Client: Which surface of the target does my nanobody cover? The target is a nucleotidyltransferase domain-containing protein from a Planctomycetota bacterium, possibly just one domain of it.

Target sequence: MPLGLAIDQQRLADLCRRYHVQKLELFGSRAKGTERPDSDVDLLVTFESGYTPGLEFFGMADEFAVLFGHPVDLFTRTSVEHLPNRYKRESILSATQPIYVAA

Starting nanobody: QVQLVESGGGLVQAGGSLRLSCAASGSIFSRAIVGWYRQAPGKQRELVAAIRNAIEEGYADSVKGRFTISRDNAKNTVYLQMNSLKPGDTAVYYCNLRRFVRGEIQDYWGQGTQVTVSS

Folding the sequences together gives this model.
């Protein structure tokens, strides 16, 4: 778990399991260690094969925000990988830090 | 304090199109989740489309392929392009803005705009 972000690991795991998350990664300032104490939490999510959350994705971001105590910016890895702007795509994907991986 | 102003509703024939707009006051639009909900008479309000950022958008199955949500950050406005409209799309459409501030989820709602699709 990144030093700048203290959360209950069990609650994180329970939430990720409920939403069928395969992998959850930080990106942005908190992944790079350049964050301010009140910085947003930028998250990149990969879902288990065969799971597509649809509109549930947007309620999921709210639950993570409550868990982290900060505003959350949640992207799917798939959506980022299909961004047409190569520089934006690479900016997000080149500096990530995993905080949850399914067993 | 956030105010949402919806516009673009009206009467349209089946197969037609409408574009709804939701303009937000202030500079809090960034990182908020904006959703379009609709409510037909006697039905529960349902979320039909949502957008969080320029790339994460989602749709209810009943409107997928026909409706497109988009945002213009410079104008603090979110749009719902509704194509191939059907009588079953008739409802009051509401804009909702949700954000996390000071440990809480805050909700803001517009007054709604009527969409009526005639056969």
């Amino acid at each position: 778990m990144p030093l700048g972000l203290a959360i209950d690991q069990q609650r994180l795991a329970d939430l990720c399991r409920r939403y069928h998350v395969q992998k959850l990664e930080l990106f942005g300032s908190r992944a790079k260690g350049t964050e301010r104490p009140d910085s947003d939490v930028d998250l990149l999510v990969t879902f288990e094969s065969g799971y597509t959350p649809g509109l549930e994705f947007f309620g999921m971001a709210d639950e993570f925000a409550v868990l982290f105590g900060h505003p959350v910016d949640l992207f799917t890895r798939t959506s980022v990988e299909h961004l047409p702007n190569r520089y934006k795509r690479e900016s997000i994907l080149s500096a990530t830090q995993p905080i949850y991986v399914a067993a | 304090q956030v105010q949402l102003v919806e516009s673009g509703g009206g009467l349209v024939q089946a197969g037609g199109s409408l574009r709804l707009s939701c303009a937000a006051s202030g500079s809090i639009f960034s990182r908020a989740i904006v959703g379009w909900y609709r409510q037909a008479p006697g039905k529960q309000r349902e979320l039909v489309a949502a957008i969080r950022n320029a790339i994460e958008e989602g749709y209810a199955d009943s409107v997928k392929g026909r409706f497109t949500i988009s945002r213009d950050n410079a104008k603090n406005t979110v749009y719902l392009q509704m194509n191939s409209l059907k009588p079953g799309d008739t409802a009051v459409y509401y804009c909702n803005l949700r954000r996390f501030v000071r440990g809480e989820i805050q909700d803001y709602w517009g007054q709604g705009t009527q969409v009526t699709v005639s056969s």

Consultant: It covers a helical stretch including target F58, D62 and V66, a neighbouring strand from V72 to T76, and nearby loops holding D40 and P71. The patch mixes hydrophobic side chains with acidic ones. All structures and outcomes here are computed predictions, and none comes from an experiment. Numbering is sequential along each chain, not by an antibody scheme.

Client: How does a candidate with R31Y and A32S in CDR1 compare with the start?

Consultant: It is predicted to bind worse, so the start remains the current lead. Binder R31 forms salt bridges with target D40 and D42, while A32 has no consistent contact. Tyrosine gives up that positive charge, but the candidate has no reliable pose, and the two mutations cannot be judged separately.

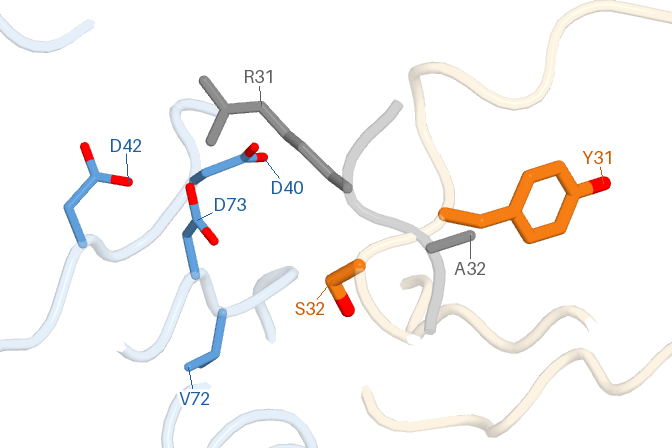
R31Y and A32S overlaid on the earlier pose near target D40, D42, V72 and D73, with old side chains gray, new ones orange and target residues blue. Dashes in these pictures mark polar contacts in a single prediction; the description keeps to bonds found in a majority of the models.

Client: What about I33F in CDR1 with I55F in CDR2?

Consultant: The modelled interface improves, and this becomes the current lead. Each phenylalanine keeps the partners of the isoleucine it replaces: target F58 for position 33, and target F75 and L83 for position 55. Binder R52 also shifts, leaving the V72 backbone and D73 for a salt bridge with D62, a hydrogen bond to the F58 backbone and contact with A61. The gain could come from either ring or from that rearrangement.

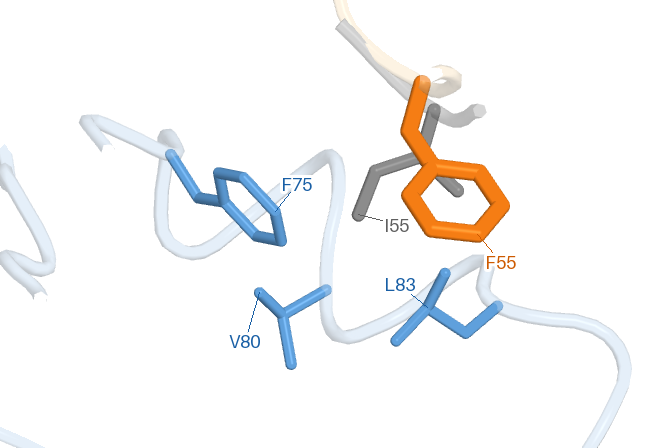
I55F beside target F75, V80 and L83.

Client: And R31Y alone on that lead?

Consultant: Predicted binding is greatly reduced. Here binder R31 pairs with target D40 and D73, and with tyrosine no dependable pose emerges. A bulky neutral ring may be a poor match for this acidic spot.

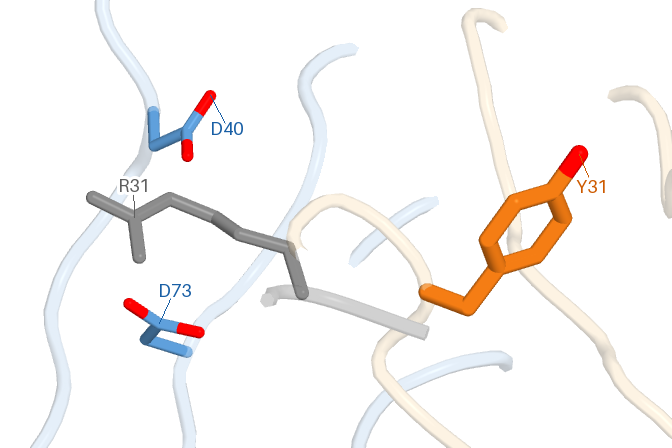
R31Y overlaid on the earlier pose, with target D40 and D73.

Client: Suppose R31Y comes with F100L in CDR3?

Consultant: That candidate is predicted to bind far worse, and its placement is uncertain. In the lead, binder F100 lies across target A65, V66, G69, H70 and P71, where the helix runs into a loop. Leucine might cover less of that surface, but R31Y alone already causes a large loss, so this says little about leucine.

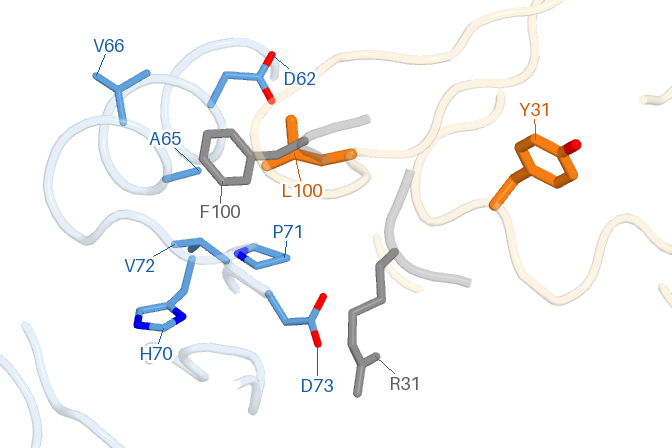
F100L and R31Y with target D62, A65, V66, H70, P71, V72 and D73.

Client: How about G58Y in CDR2 with F100M?

Consultant: The modelled interface deteriorates sharply. Binder G58 only grazes target L55 and F58, and tyrosine adds a large ring there, while methionine replaces the flat ring at 100 with a flexible chain. With no trustworthy pose, either could be responsible.

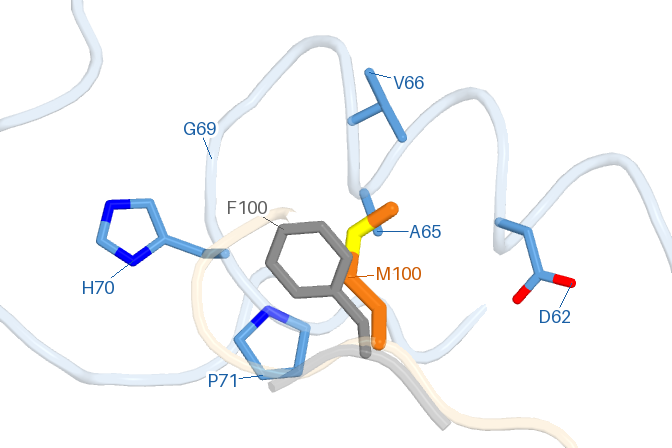
F100M overlaid on the earlier pose, among target D62, A65, V66, G69, H70 and P71.

Client: And G58E with F100V?

Consultant: Predicted binding falls a long way, and the current lead stays. Glutamate brings a charge near hydrophobic target L55 and F58, and valine is probably too short to span the patch from A65 to P71. Both explanations are inferences, as the model does not settle on a pose.

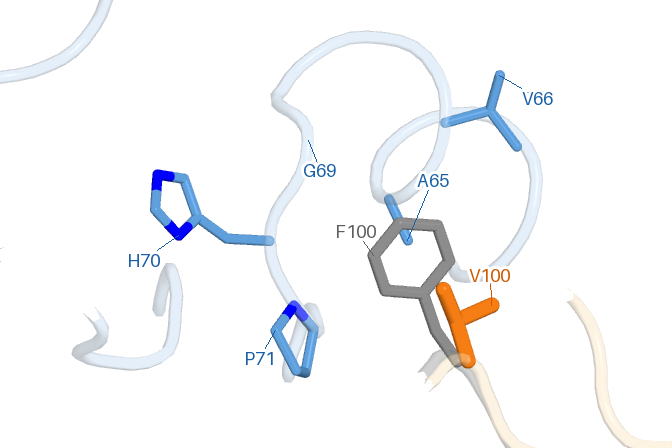
F100V overlaid on the earlier pose, facing target A65, V66, G69, H70 and P71.

Client: What does reversing the charge with R31E do?

Consultant: The candidate is predicted to bind worse. Glutamate puts a negative charge where binder R31 pairs with target D40 and D73. Repulsion is a plausible cause, although there is no firm pose to confirm it.

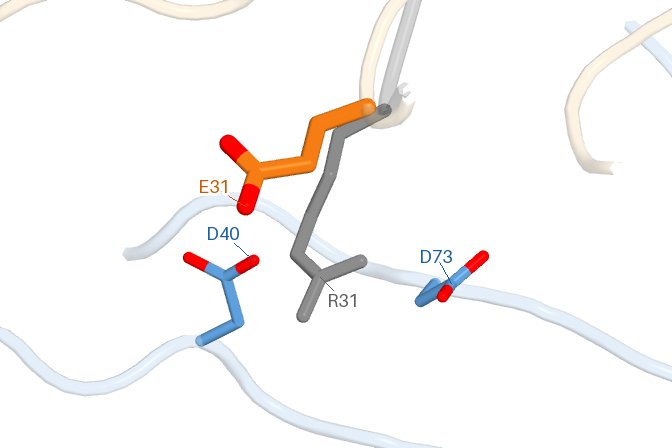
R31E with target D40 and D73.

Client: What happens with F33S?

Consultant: Predicted binding is essentially unchanged, and the lead is kept. Binder F33 rests against target F58, whereas serine hardly reaches it, and binder R52 loses its hydrogen bond to that residue's backbone. The ring at 33 therefore seems to contribute little in this design.

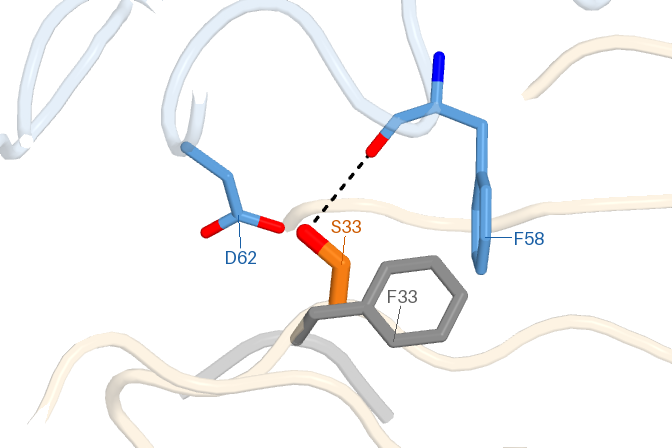
F33S near target F58 and D62.

Client: What about R52M and F55I, both in CDR2?

Consultant: The modelled interface improves greatly, making this the current lead. Methionine gives up the arginine's salt bridge to target D62 and its backbone hydrogen bond, but keeps contact with F58 and A61 and adds L74. Those neighbours are hydrophobic, so an uncharged, flexible chain may suit them better. Binder I55 retains target F75 and L83 and picks up S79, while binder E56 loses contact with target F58. This comparison alone cannot divide the credit.

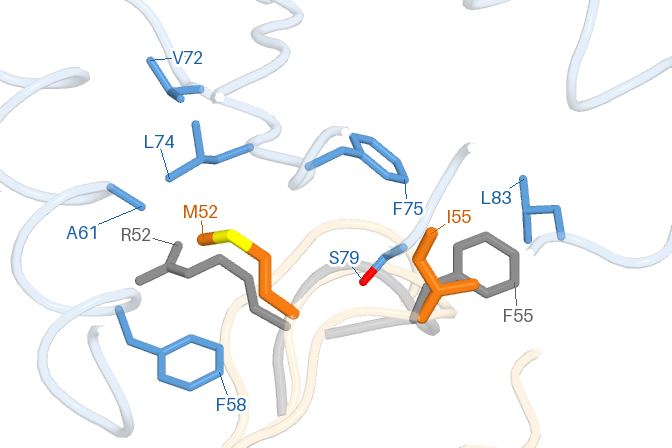
R52M and F55I with target F58, A61, V72, L74, F75, S79 and L83.

Client: How does G58L with Y59I fare in CDR2?

Consultant: It is predicted to bind much worse. In the lead, both binder residues just brush target L55, and G58 also skims target F58. Leucine may crowd that space, or the loop may need glycine's backbone freedom. No clear pose emerges, and losing the tyrosine could matter too.

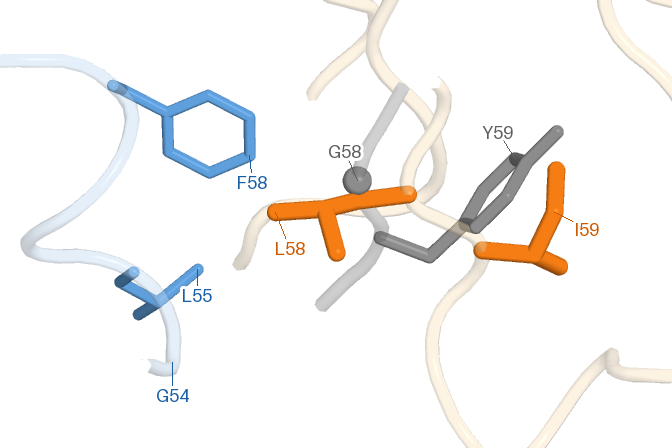
G58L and Y59I near target G54, L55 and F58.

Client: And restoring isoleucine with F33I?

Consultant: Predicted binding is improved, so this takes over as the current lead. Both side chains sit against target F58. Elsewhere, binder R31 gains contact with target P71, and binder I55 loses S79. These small shifts do not really explain the gain, though the smaller side chain may fit more easily alongside binder M52.

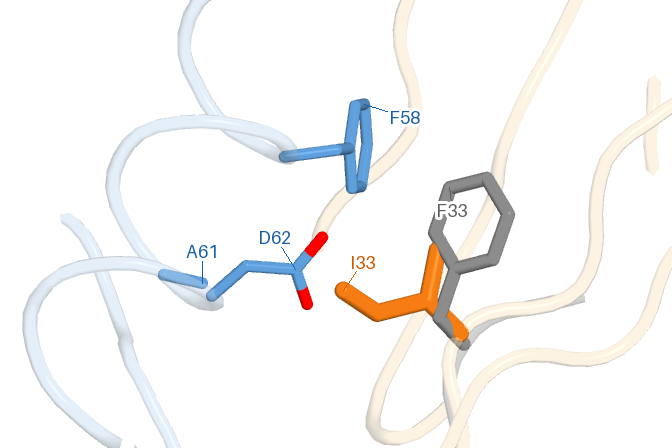
F33I beside target F58, A61 and D62.

Client: What about E56S in CDR2 with F100H?

Consultant: The modelled interface deteriorates. Binder E56 lies against target F57, F75 and T76 and forms hydrogen bonds with T76 and S79. Of those, serine keeps only F57, adding a hydrogen bond to the L74 backbone. Histidine at 100 keeps A65 and V66 but loses G69, H70 and P71. Binder I55 regains S79, yet both mutated sites cover less of the target, and either may account for the loss.

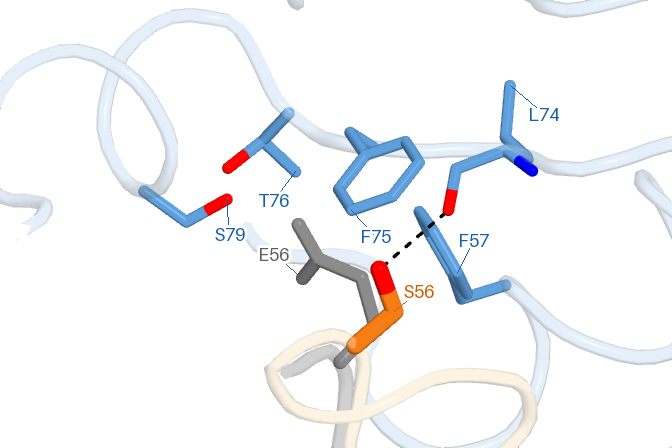
E56S with target F57, L74, F75, T76 and S79.

Client: And I28S with R31G in CDR1?

Consultant: Predicted binding stays about level, so the lead stands. Position 28 has no lasting contact as either residue. Glycine at 31 loses the salt bridge to target D40 and the contact with P71, which suggests this lead does not depend on them.

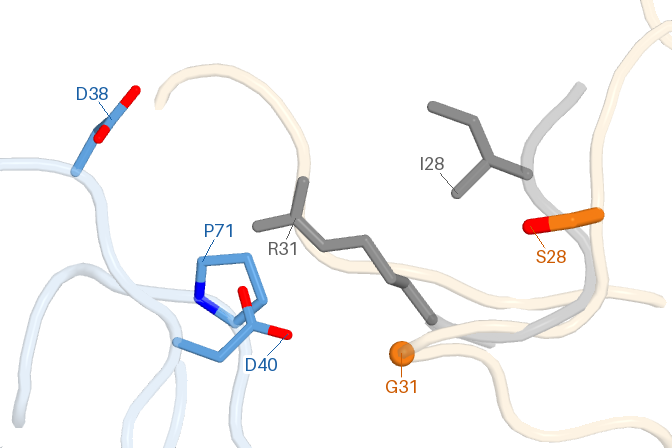
R31G and I28S near target D38, D40 and P71.

Client: How about I33Y with E57F in CDR2?

Consultant: This candidate is predicted to bind far worse. Tyrosine keeps contact with target F58 and adds hydrogen bonds to its backbone and to D62. Binder position 57 only grazes target F58 before and after. Binder I55 gains target S79 and V80, while binder R31 loses P71. The contacts do not explain so large a drop, and new hydrogen bonds evidently do not guarantee a better prediction.

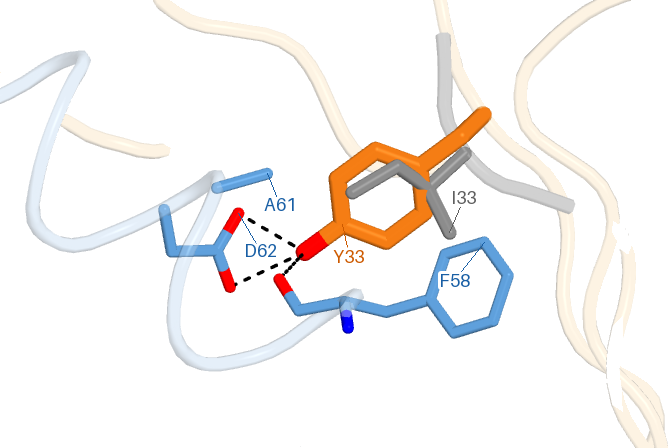
I33Y beside target F58, A61 and D62.

Client: What does R31G do by itself?

Consultant: The modelled interface is about as good as before, and the lead is retained. Glycine loses target D40 and P71 and only skims V72 and D73. The salt bridge thus looks dispensable here. The losses with tyrosine and glutamate may reflect unwelcome bulk or charge, although those arise in earlier leads, which might rely more on the arginine.

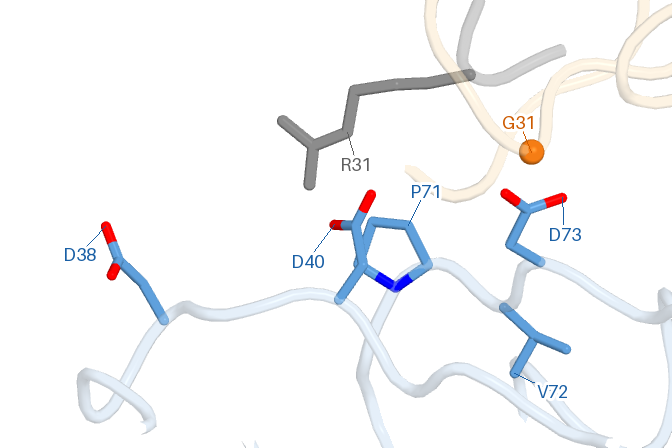
R31G with target D38, D40, P71, V72 and D73.

Client: And G58Y by itself?

Consultant: Predicted binding is sharply reduced. Where glycine hardly meets the target, tyrosine presses against target G54, L55 and F58, and binder R31 gains contact with D73. The added contact does not help. Crowding or lost backbone freedom would fit this result and those with glutamate and leucine, though only tyrosine is tested alone.

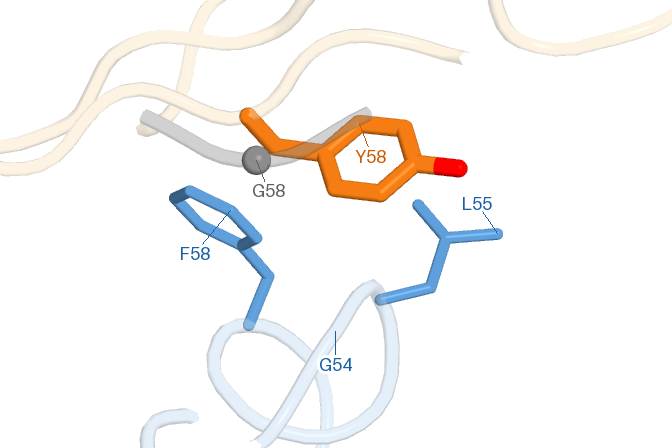
G58Y against target G54, L55 and F58.

Client: Which design comes out best overall?

Consultant: The lead obtained with F33I, which has a confidently modelled interface and is predicted to bind far better than the start.

Final sequence: QVQLVESGGGLVQAGGSLRLSCAASGSIFSRAIVGWYRQAPGKQRELVAAIMNAIEEGYADSVKGRFTISRDNAKNTVYLQMNSLKPGDTAVYYCNLRRFVRGEIQDYWGQGTQVTVSS

Positions 33 and 55 are both back to isoleucine, so R52M is the only difference from the start and earns the credit for the overall gain. In the final model, binder M52 nestles among target F57, F58, A61, D73 and L74.

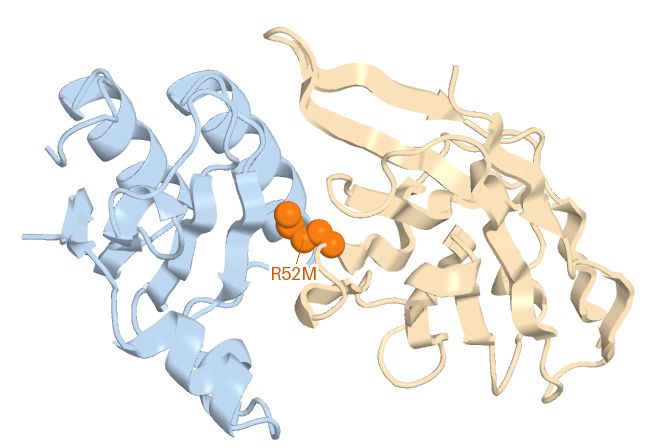
The whole final complex, with the target pale blue, the binder pale orange and the side chain that differs from the start as orange spheres.

Client: So what does this target want from a binder?

Consultant: The predictions favor hydrophobic cover around target F58 and L74, above all methionine in place of arginine at binder 52. Alongside it they favor isoleucine over phenylalanine at 33. Binder A50 also meets target F58, framework L47 meets target L55, and binder I55 covers F75 and L83.

Polar contacts border that core: binder N53 bonds to target D73 and the L74 backbone, E56 to T76 and S79, and R98 pairs with D62, beside binder I105. Of these, only E56 is varied. Keeping it and the broad ring of binder F100 is the cautious choice, since every candidate replacing either is predicted to bind worse, though always with a second mutation present.

At binder 31, the final design accepts arginine or glycine, while earlier leads argue against tyrosine and glutamate. The predictions also disfavor combining I33Y with E57F, and they favor keeping glycine at binder 58 over filling that space with a side chain.